The target was an aldo/keto reductase from Bacillus.

Target sequence: LNGFLEKLGLEYLDLYLVHWPVKGKYTESWKALEKLYKDGRVRAIGVSNFHIHHLQDVFEIAEIKPMVNQVEYHPRLAQEELHAFCKEHNIQLEAWSPLMQGQLLDNPTLQEIATKYNKSTAQIILRWDLQNEVVTIPKSIKEHRIIENANIFDFELNADDMKAIQALNEDRRVGPDPDNFNF

Starting minibinder sequence: RFEDLPDLIAAADRLADDGARVPVASYRLPRGVAVVEAVEDDGVEEIRLSLYPRRIFRRLFGR

Folding the sequences together gives this model.
């Protein structure tokens, strides 16, 4: 394929998620998504911002396991326990705020690695996501940034660099903790 | 490769009136897939770019 744009039908983009695990409601919300999926209205169903215990509650009532769990994920919050749990259960982890809202751009470890590969700090972080088998979801309103963020499939971080990035983990969030979300 | 992106962003703006996620394109990359969506977040339109290894995209979407 020579770089042709391919517009896929809306069906491939009908990934519906339970957005937050609202107390007392998220298993009922999951059953509603299952109905949409079984009726052929959506191609994939998953959850977002679910901890392990939320996933276990869904497992108790689900006919279909969540295919995706979309969470905050970046070098300061690598979610190692959740990632391992999702991998064990064939749940694909997806990262929102993969760049920690820009707070990692000045990190010296990431800057040194970026220089080594002739890439930006953002590209290093996004590549680290992919090599951890995490789908990465950067957002931008600037076209050149969007193009830069997509250009992460032409190199590979070595094991030492992957380990150095993983060592930045501090379990530090920029968004709300799902257990403390009041919506 | 991404030469059509500005036109696709403009098309997505026309379709994203009610806060729905509006898929606008996918790009086949040598070892992955980039899916472009227009979203509205607190009255600000943004471009969400989901970057999949090809194996993972095929597993999730059958393509």
């Amino acid at each position: 394929l020579n770089g042709f744009l391919e517009k896929l039908g809306l069906e491939y983009l009908d990934l519906y998620l339970v957005h937050w695990p609202v107390k007392g409601k998220y298993t009922e919300s999951w059953k509603a998504l299952e109905k949409l999926y079984k009726d052929g209205r959506v191609r994939a169903i998953g959850v977002s911002n679910f901890h392990i215990h939320h996933l276990q509650d869904v497992f108790e009532i689900a006919e279909i396991k969540p295919m995706v769990n979309q969470v905050e994920y970046h070098p300061r919050l690598a979610q190692e326990e959740l990632h391992a749990f999702c991998k064990e259960h064939n749940i694909q982890l997806e990262a929102w705020s993969p760049l920690m809202q820009g707070q990692l751009l000045d990190n010296p470890t990431l800057q040194e690695i970026a220089t080594k590969y002739n890439k930006s700090t953002a590209q290093i972080i996004l590549r680290w996501d992919l090599q951890n088998e995490v789908v990465t979801i950067p957002k931008s309103i600037k076209e050149h940034r969007i193009i830069e963020n997509a250009n992460i499939f032409d190199f590979e971080l070595n094991a030492d660099d992957m380990k150095a990035i993983q060592a930045l983990n501090e379990d530090r969030r920029v968004g709300p903790d799902p257990d403390n979300f009041n919506f | 490769r991404f030469e059509d992106l500005p036109d696709l962003i403009a098309a997505a703006d026309r379709l994203a009136d009610d806060g729905a996620r509006v898929p606008v394109a996918s790009y086949r990359l040598p070892r992955g897939v980039a899916v472009v969506e227009a979203v509205e977040d607190d009255g600000v339109e943004e471009i969400r770019l989901s970057l999949y290894p090809r194996r993972i995209f095929r597993r999730l979407f059958g393509r």

All structures and outcomes described here were predicted by computation, and none was measured experimentally.

The first mutant changed binder Arg31, a loop residue that lay against target Phe153 and hydrogen-bonded to its backbone, to Ala. With Ala swapped in, the design ended up a weaker predicted binder than the start, which remained the running best. The mutant could not be placed reliably, but a methyl group was probably too small to preserve the contact with Phe153.

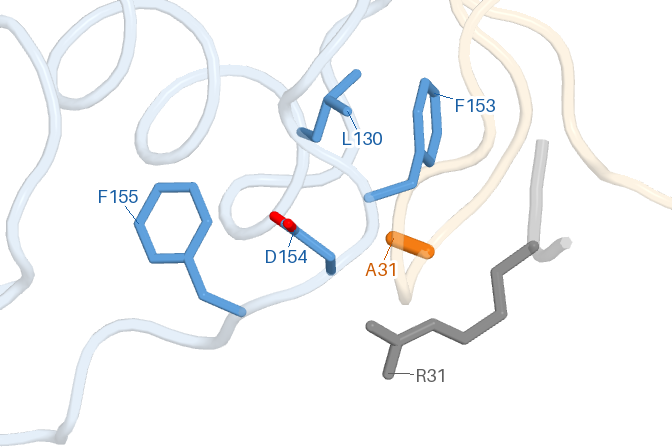
Arg31 to Ala, overlaid on the earlier pose, with the old side chain in gray, the new one in orange and target residues, including Leu130 and Phe153, in blue. In every panel, a dashed line is a polar contact in that particular model; only those that persist from model to model count as bonds in the text.

Leu51 to Thr altered the binder's third strand, where leucine paired its backbone with target Thr136 and nestled among Pro138, Ala150, Ile152 and Phe153. The effect on predicted binding was a large reduction. No dependable pose emerged, suggesting that a shorter, polar side chain could not fill this hydrophobic site.

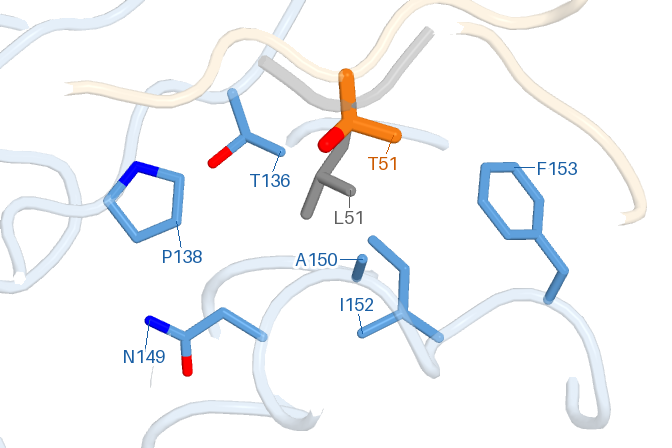
Leu51 to Thr, with target Thr136, Pro138, Ala150, Ile152 and Phe153.

Val24 to Pro changed a binder loop residue that had no lasting contact with the target. This mutant showed a gain in predicted affinity and became the running best. Proline only grazed target Glu11, Tyr12 and Leu13, but binder Leu5, Pro6 and Ile9 gained packing against target Ala150, Ile147 and Ile146, respectively, while some other contacts lapsed. Proline may have stiffened the loop in a favorable shape.

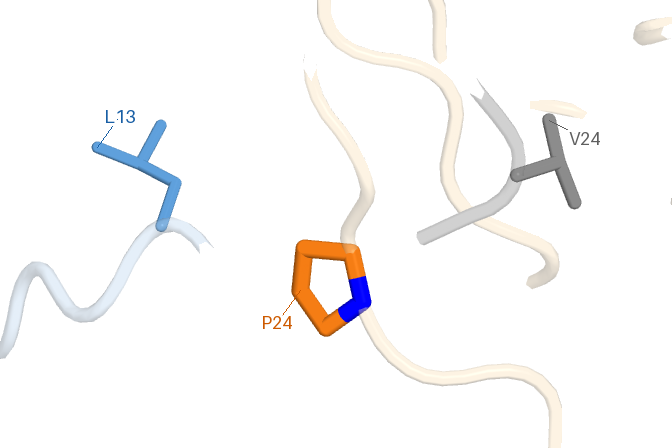
Val24 to Pro beside target Leu13, with the earlier binder overlaid on the new pose.

The next mutant combined Ala11 to Ile, Arg28 to Lys, Leu49 to Asn and Leu60 to Arg. Ala11 had brushed target Phe4, and Arg28 had no steady partner. Leu49 had paired with the backbone of target Pro138 and contacted Ile146, Asn149 and Ala150, while Leu60 lay against target Met67, Val68 and Gln92. The binder bearing these mutations was predicted to engage the target far less tightly than the running best. Its placement was uncertain. Making both leucine positions polar was a plausible cause, although neither change was tested alone.

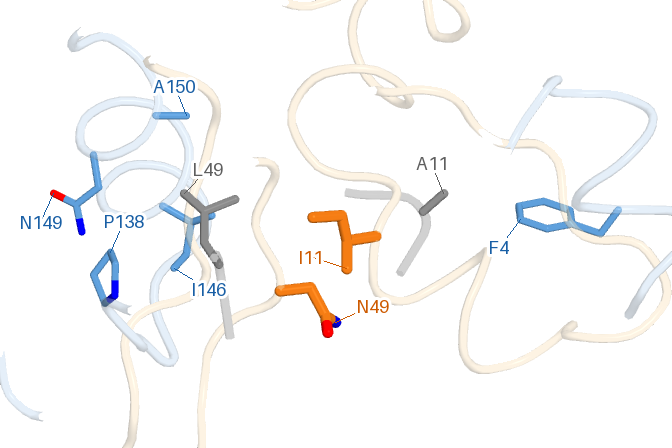
Leu49 to Asn and Ala11 to Ile, overlaid on the earlier pose, with target Phe4, Pro138, Ile146 and Ala150.

Arg31 to Lys, Leu49 to Phe, Arg55 to Phe and Arg63 to Tyr came together. Arg31 and Leu49 had held their contacts around target Phe153 and Pro138, Arg55 had formed a salt bridge with target Glu133, and Arg63 had skimmed target Glu11. These swaps left a weaker predicted binder. Lys31 lost the hydrogen bond, Phe49 the backbone pairing and Phe55 the salt bridge, although Tyr63 hydrogen-bonded to target Arg43. The binder shifted and shed the recently gained packing of its first helix, and together these losses probably outweighed the new contacts.

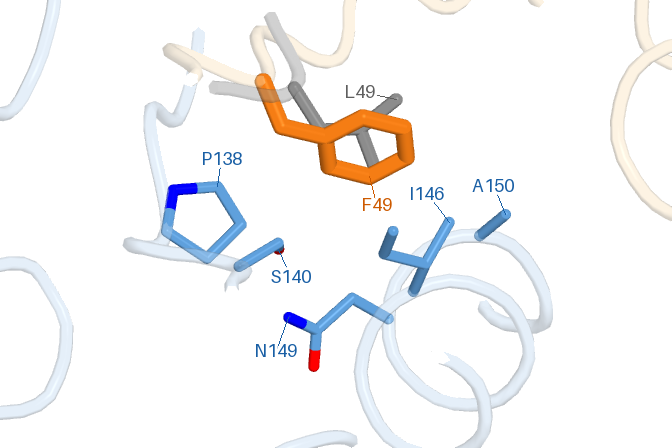
Leu49 to Phe, with target Pro138, Ile146, Asn149 and Ala150.

Another mutant carried Phe2 to Lys, Pro24 to Tyr, Asp41 to Arg and Val44 to His. The old residues had made only glancing contacts, with target Phe4, Glu11 through Leu13, Lys139 and Ile141, respectively. Judged against the running best, the effect on computed binding was a large reduction. In a shifted pose, Tyr24 hydrogen-bonded to target Glu11, Lys2 and His44 found no steady partners, and Arg41 sat near target Lys139. Repulsion between those positive charges may have contributed.

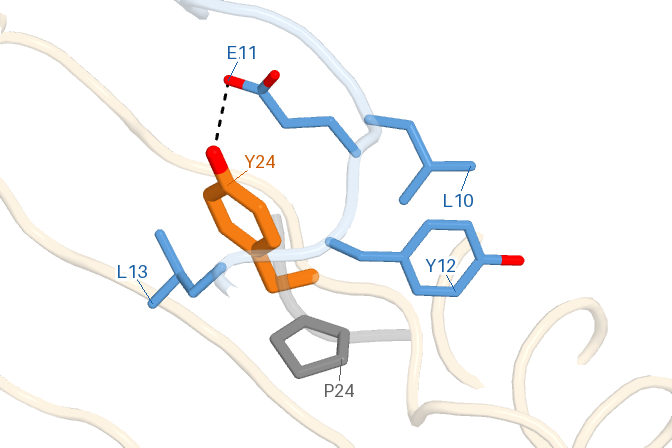
Pro24 to Tyr, with target Leu10, Glu11, Tyr12 and Leu13.

Binder Leu15 to Met was joined by Asp41 to Ser, Tyr52 to Ile and Phe57 to Val. Leu15 had rested on target Phe4 and Phe57 on target Leu13, Asp41 had grazed target Lys139, and Tyr52 had covered target Val135 while hydrogen-bonding to Glu94. Assessed against the target, the mutant showed a large loss in predicted affinity. It had no reliable pose, possibly because both aromatic rings were gone, though the individual effects could not be separated.

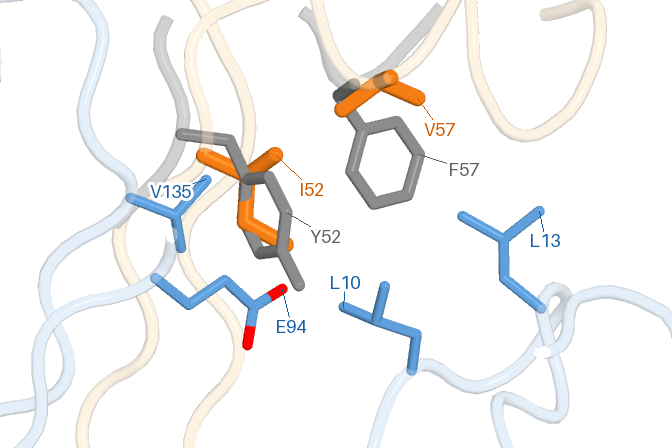
Tyr52 to Ile and Phe57 to Val, with target Leu10, Leu13, Glu94 and Val135.

Leu51 to His revisited the binder residue lying against target Thr136, Ala150, Ile152 and Phe153. The binder bearing histidine was predicted to hold the target far less tightly than the running best. No convincing complex was found. Since histidine offered ample bulk, its polarity and flat shape seemed the likelier problems.

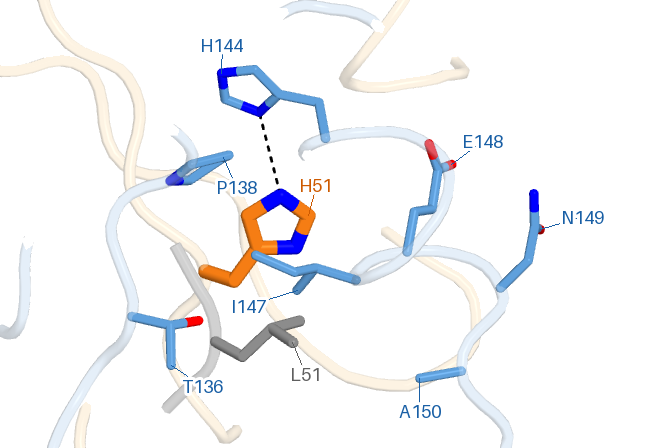
Leu51 to His, with target Thr136, Pro138, Asn149 and Ala150.

Tyr52 to Lys changed the neighboring strand residue, the partner of target Glu94 and Val135. With lysine swapped in, the design ended up a much weaker predicted binder. Lysine might in principle have paired with Glu94, but the pose was unresolved, and a flexible, charged chain was presumably a poor substitute for the ring over Val135.

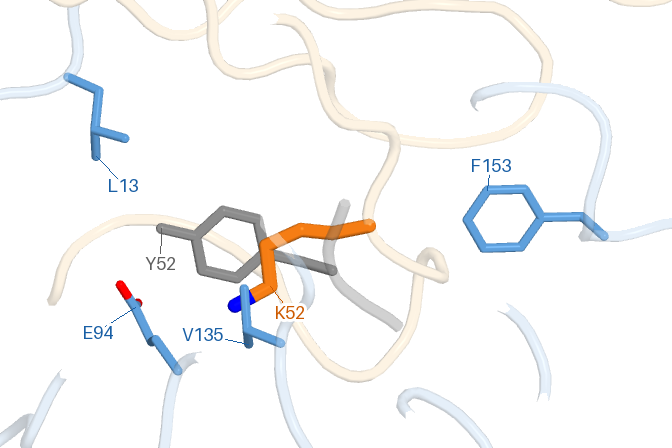
Tyr52 to Lys, overlaid on the earlier pose, with target Glu94 and Val135.

Pro24 to Leu, Ser26 to Tyr, Leu51 to Gln and Tyr52 to His were then combined. Pro24 had brushed target Glu11 through Leu13, Ser26 had paired its backbone with target Glu11, and Leu51 and Tyr52 had made the strand contacts just described. The effect on modelled binding was a steep reduction. No new contacts could be assigned reliably, but the result agreed with the earlier single mutations at positions 51 and 52.

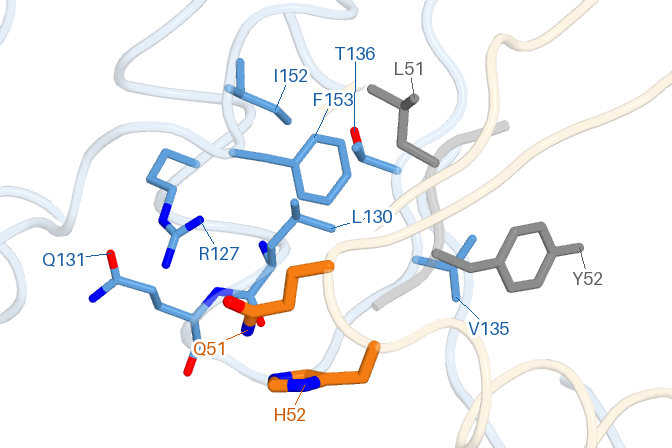
Leu51 to Gln and Tyr52 to His, overlaid on the earlier pose, with target Val135, Thr136, Ile152 and Phe153.

The following mutant carried Arg31 to Asn, Ala34 to Val, Asp41 to Glu and Pro53 to Arg. Arg31 had contacted target Phe153 while lying near the similarly charged Arg127, and Ala34 had no steady partner. Asp41 had scarcely reached target Lys139, and Pro53 had rested on target Leu130. This mutant showed a gain in predicted affinity, and all its mutations were carried forward. Asn31 kept the hydrogen bond and packing with target Phe153, Val34 added packing on the same residue, and the longer Glu41 formed a salt bridge with target Lys139. Arg53 hydrogen-bonded to the backbone of target Leu130, though it brought its own positive charge near Arg127. Any of the new attractions could have helped.

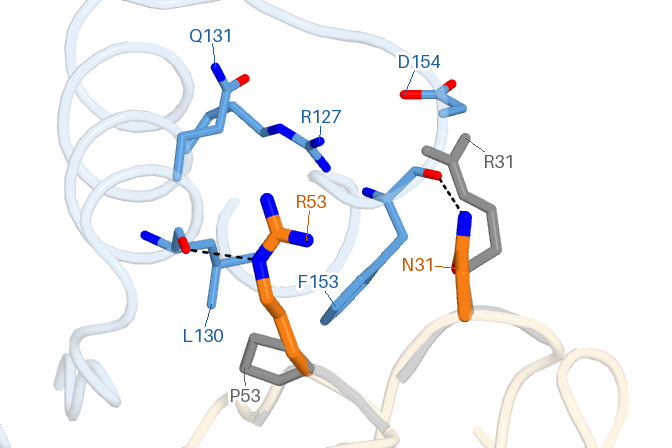
Arg31 to Asn and Pro53 to Arg, with target Arg127, Leu130 and Phe153.

Arg53 to Asp was next combined with Ile56 to Ala, Leu60 to Gln and Phe61 to Leu. Arg53 had bonded to target Leu130, and in the binder's second helix Ile56 had contacted target Gln92 and Glu133, Leu60 target Val68 and Gln92, and Phe61 target Leu13 and Leu15. The resulting binder was predicted to engage far less tightly than the running best. Gln60 stayed on target Val68 and hydrogen-bonded to Glu94, but the other new residues made only faint contacts. Thinner packing along the helix probably contributed.

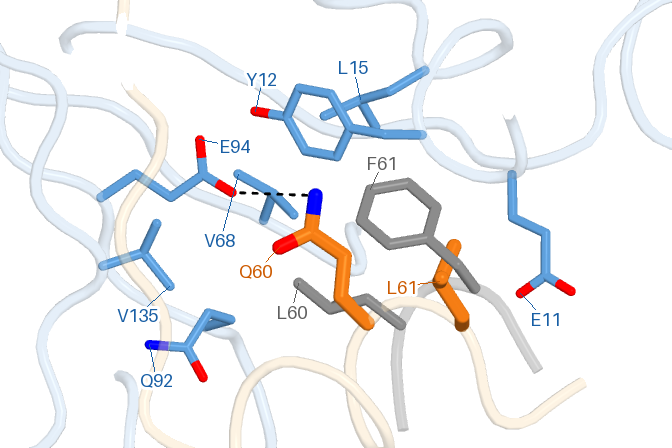
Leu60 to Gln and Phe61 to Leu, with target Tyr12, Leu15, Val68, Gln92 and Glu94.

Leu60 to Trp changed only the helix residue that lay against target Val68 and Gln92. This swap left a far weaker predicted binder. The mutant had no trustworthy pose, and the large indole ring may simply not have fitted the space that leucine occupied.

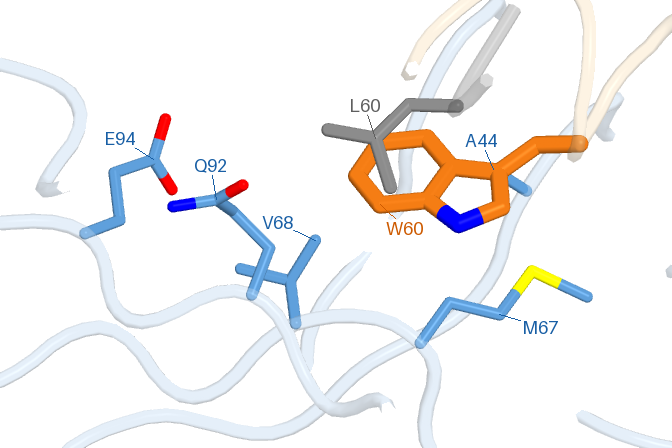
Leu60 to Trp, with target Ala44, Met67, Val68 and Gln92.

Leu29 to Val shortened a residue of the binder's first strand that touched target Phe153. The effect on predicted binding was roughly neutral, and the running best kept leucine. Valine still reached Phe153, which suggested that either aliphatic side chain could serve.

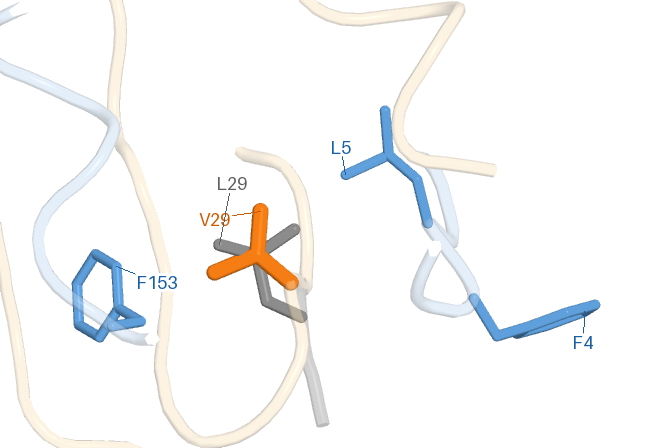
Leu29 to Val, with target Phe4, Leu5 and Phe153.

Ser26 to Tyr was then made alone, at a position that now only skimmed target Leu10 and Leu13. The mutant showed essentially no change in predicted affinity and was not retained. Tyrosine hydrogen-bonded to target Asp14, while binder Val35 lost contact with target Leu13, so the two changes may have cancelled.

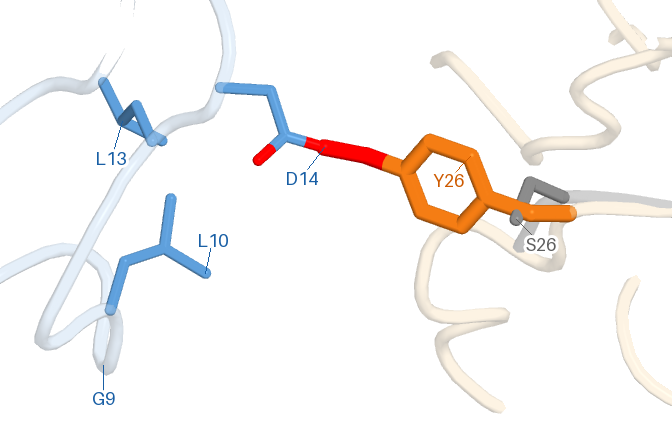
Ser26 to Tyr, with target Leu10, Leu13 and Asp14.

Ala25 to Thr altered the adjacent binder residue, which had lightly touched target Leu8 and Leu10. The binder bearing threonine was predicted to engage more tightly and became the running best. Thr25 settled against target Leu10, binder Arg21 reached target Leu1, and binder Pro23 reached target Leu5 and Tyr12. This closer fit apparently outweighed the loss of a salt bridge between binder Glu46 and target Lys139.

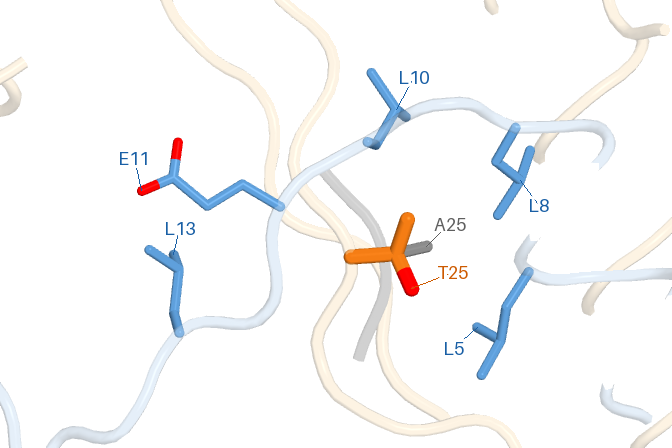
Ala25 to Thr, with target Leu5, Leu8, Leu10 and Leu13.

Phe2 to Tyr, Asp4 to Thr, Arg48 to Gln and Ser50 to Arg were introduced together. Phe2 had lain against target Phe4 and Leu8, and Asp4 had no steady partner. Arg48 had contacted target Ile137 and Lys139, while Ser50 had grazed target Thr136 and Ile137. With these swaps the design ended up a stronger predicted binder, and all were kept. Tyr2 contacted target Lys7 and Leu8 and hydrogen-bonded to the Lys7 backbone, Thr4 remained unengaged, and Gln48 preserved the earlier packing. Arg50 lay along target Ile137 and formed a salt bridge with Glu94, and binder Glu46 regained its bridge to target Lys139. Moving a positive charge away from Lys139 and toward Glu94 may have helped, although no mutation was isolated.

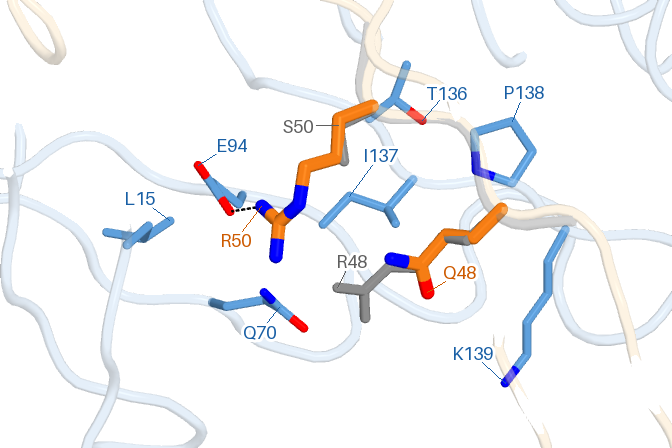
Arg48 to Gln and Ser50 to Arg, with target Glu94, Ile137 and Lys139.

That mutant was the best design overall, with a confidently modelled interface and far better predicted binding than the start. It had acquired Tyr2, Thr4, Pro24, Thr25, Asn31, Val34, Glu41, Gln48, Arg50 and Arg53.

Final sequence: RYETLPDLIAAADRLADDGARVPPTSYRLPNGVVVVEAVEEDGVEEIQLRLYRRRIFRRLFGR

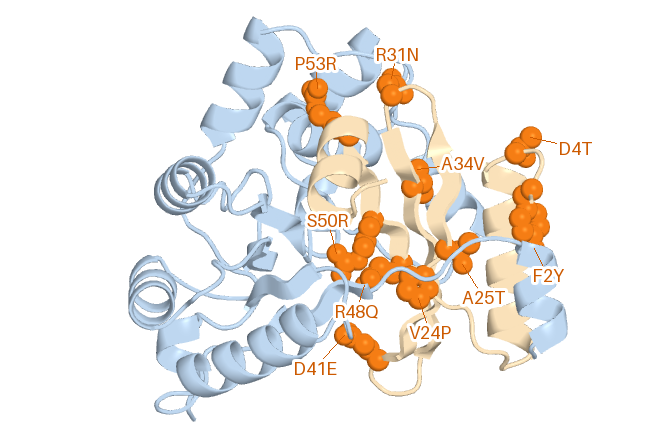
The whole final complex, with the target in pale blue, the binder in pale orange and side chains that differ from the start as orange spheres.

The predictions favored a binder whose third strand paired with target Thr136, Pro138 and Ser140, with leucines at positions 49 and 51 facing the nearby hydrophobic surface and tyrosine at 52 over target Val135. They also favored a second helix with hydrophobic Ile56, Phe57, Leu60 and Phe61 covering the region of target Leu13, Leu15, Val68 and Gln92. Single mutations gave the clearest support for Leu51, Tyr52 and Leu60, and for the benefit of a rigid Pro24 and a small, branched Thr25.

Around this core, the favored designs met target Phe153 with aliphatic residues at 29 and 34 and a hydrogen-bonding side chain at 31. They offered glutamates at 41 and 46 to target Lys139 and arginine at 50 to target Glu94, though these pairings were never tested singly. The predictions argued against polar replacements for Leu51, lysine at 52, tryptophan at 60 and alanine at 31. On the less direct evidence of combined mutations, they also disfavored replacing Leu49, shrinking the hydrophobic face of the second helix and placing a positive charge at 41 beside target Lys139.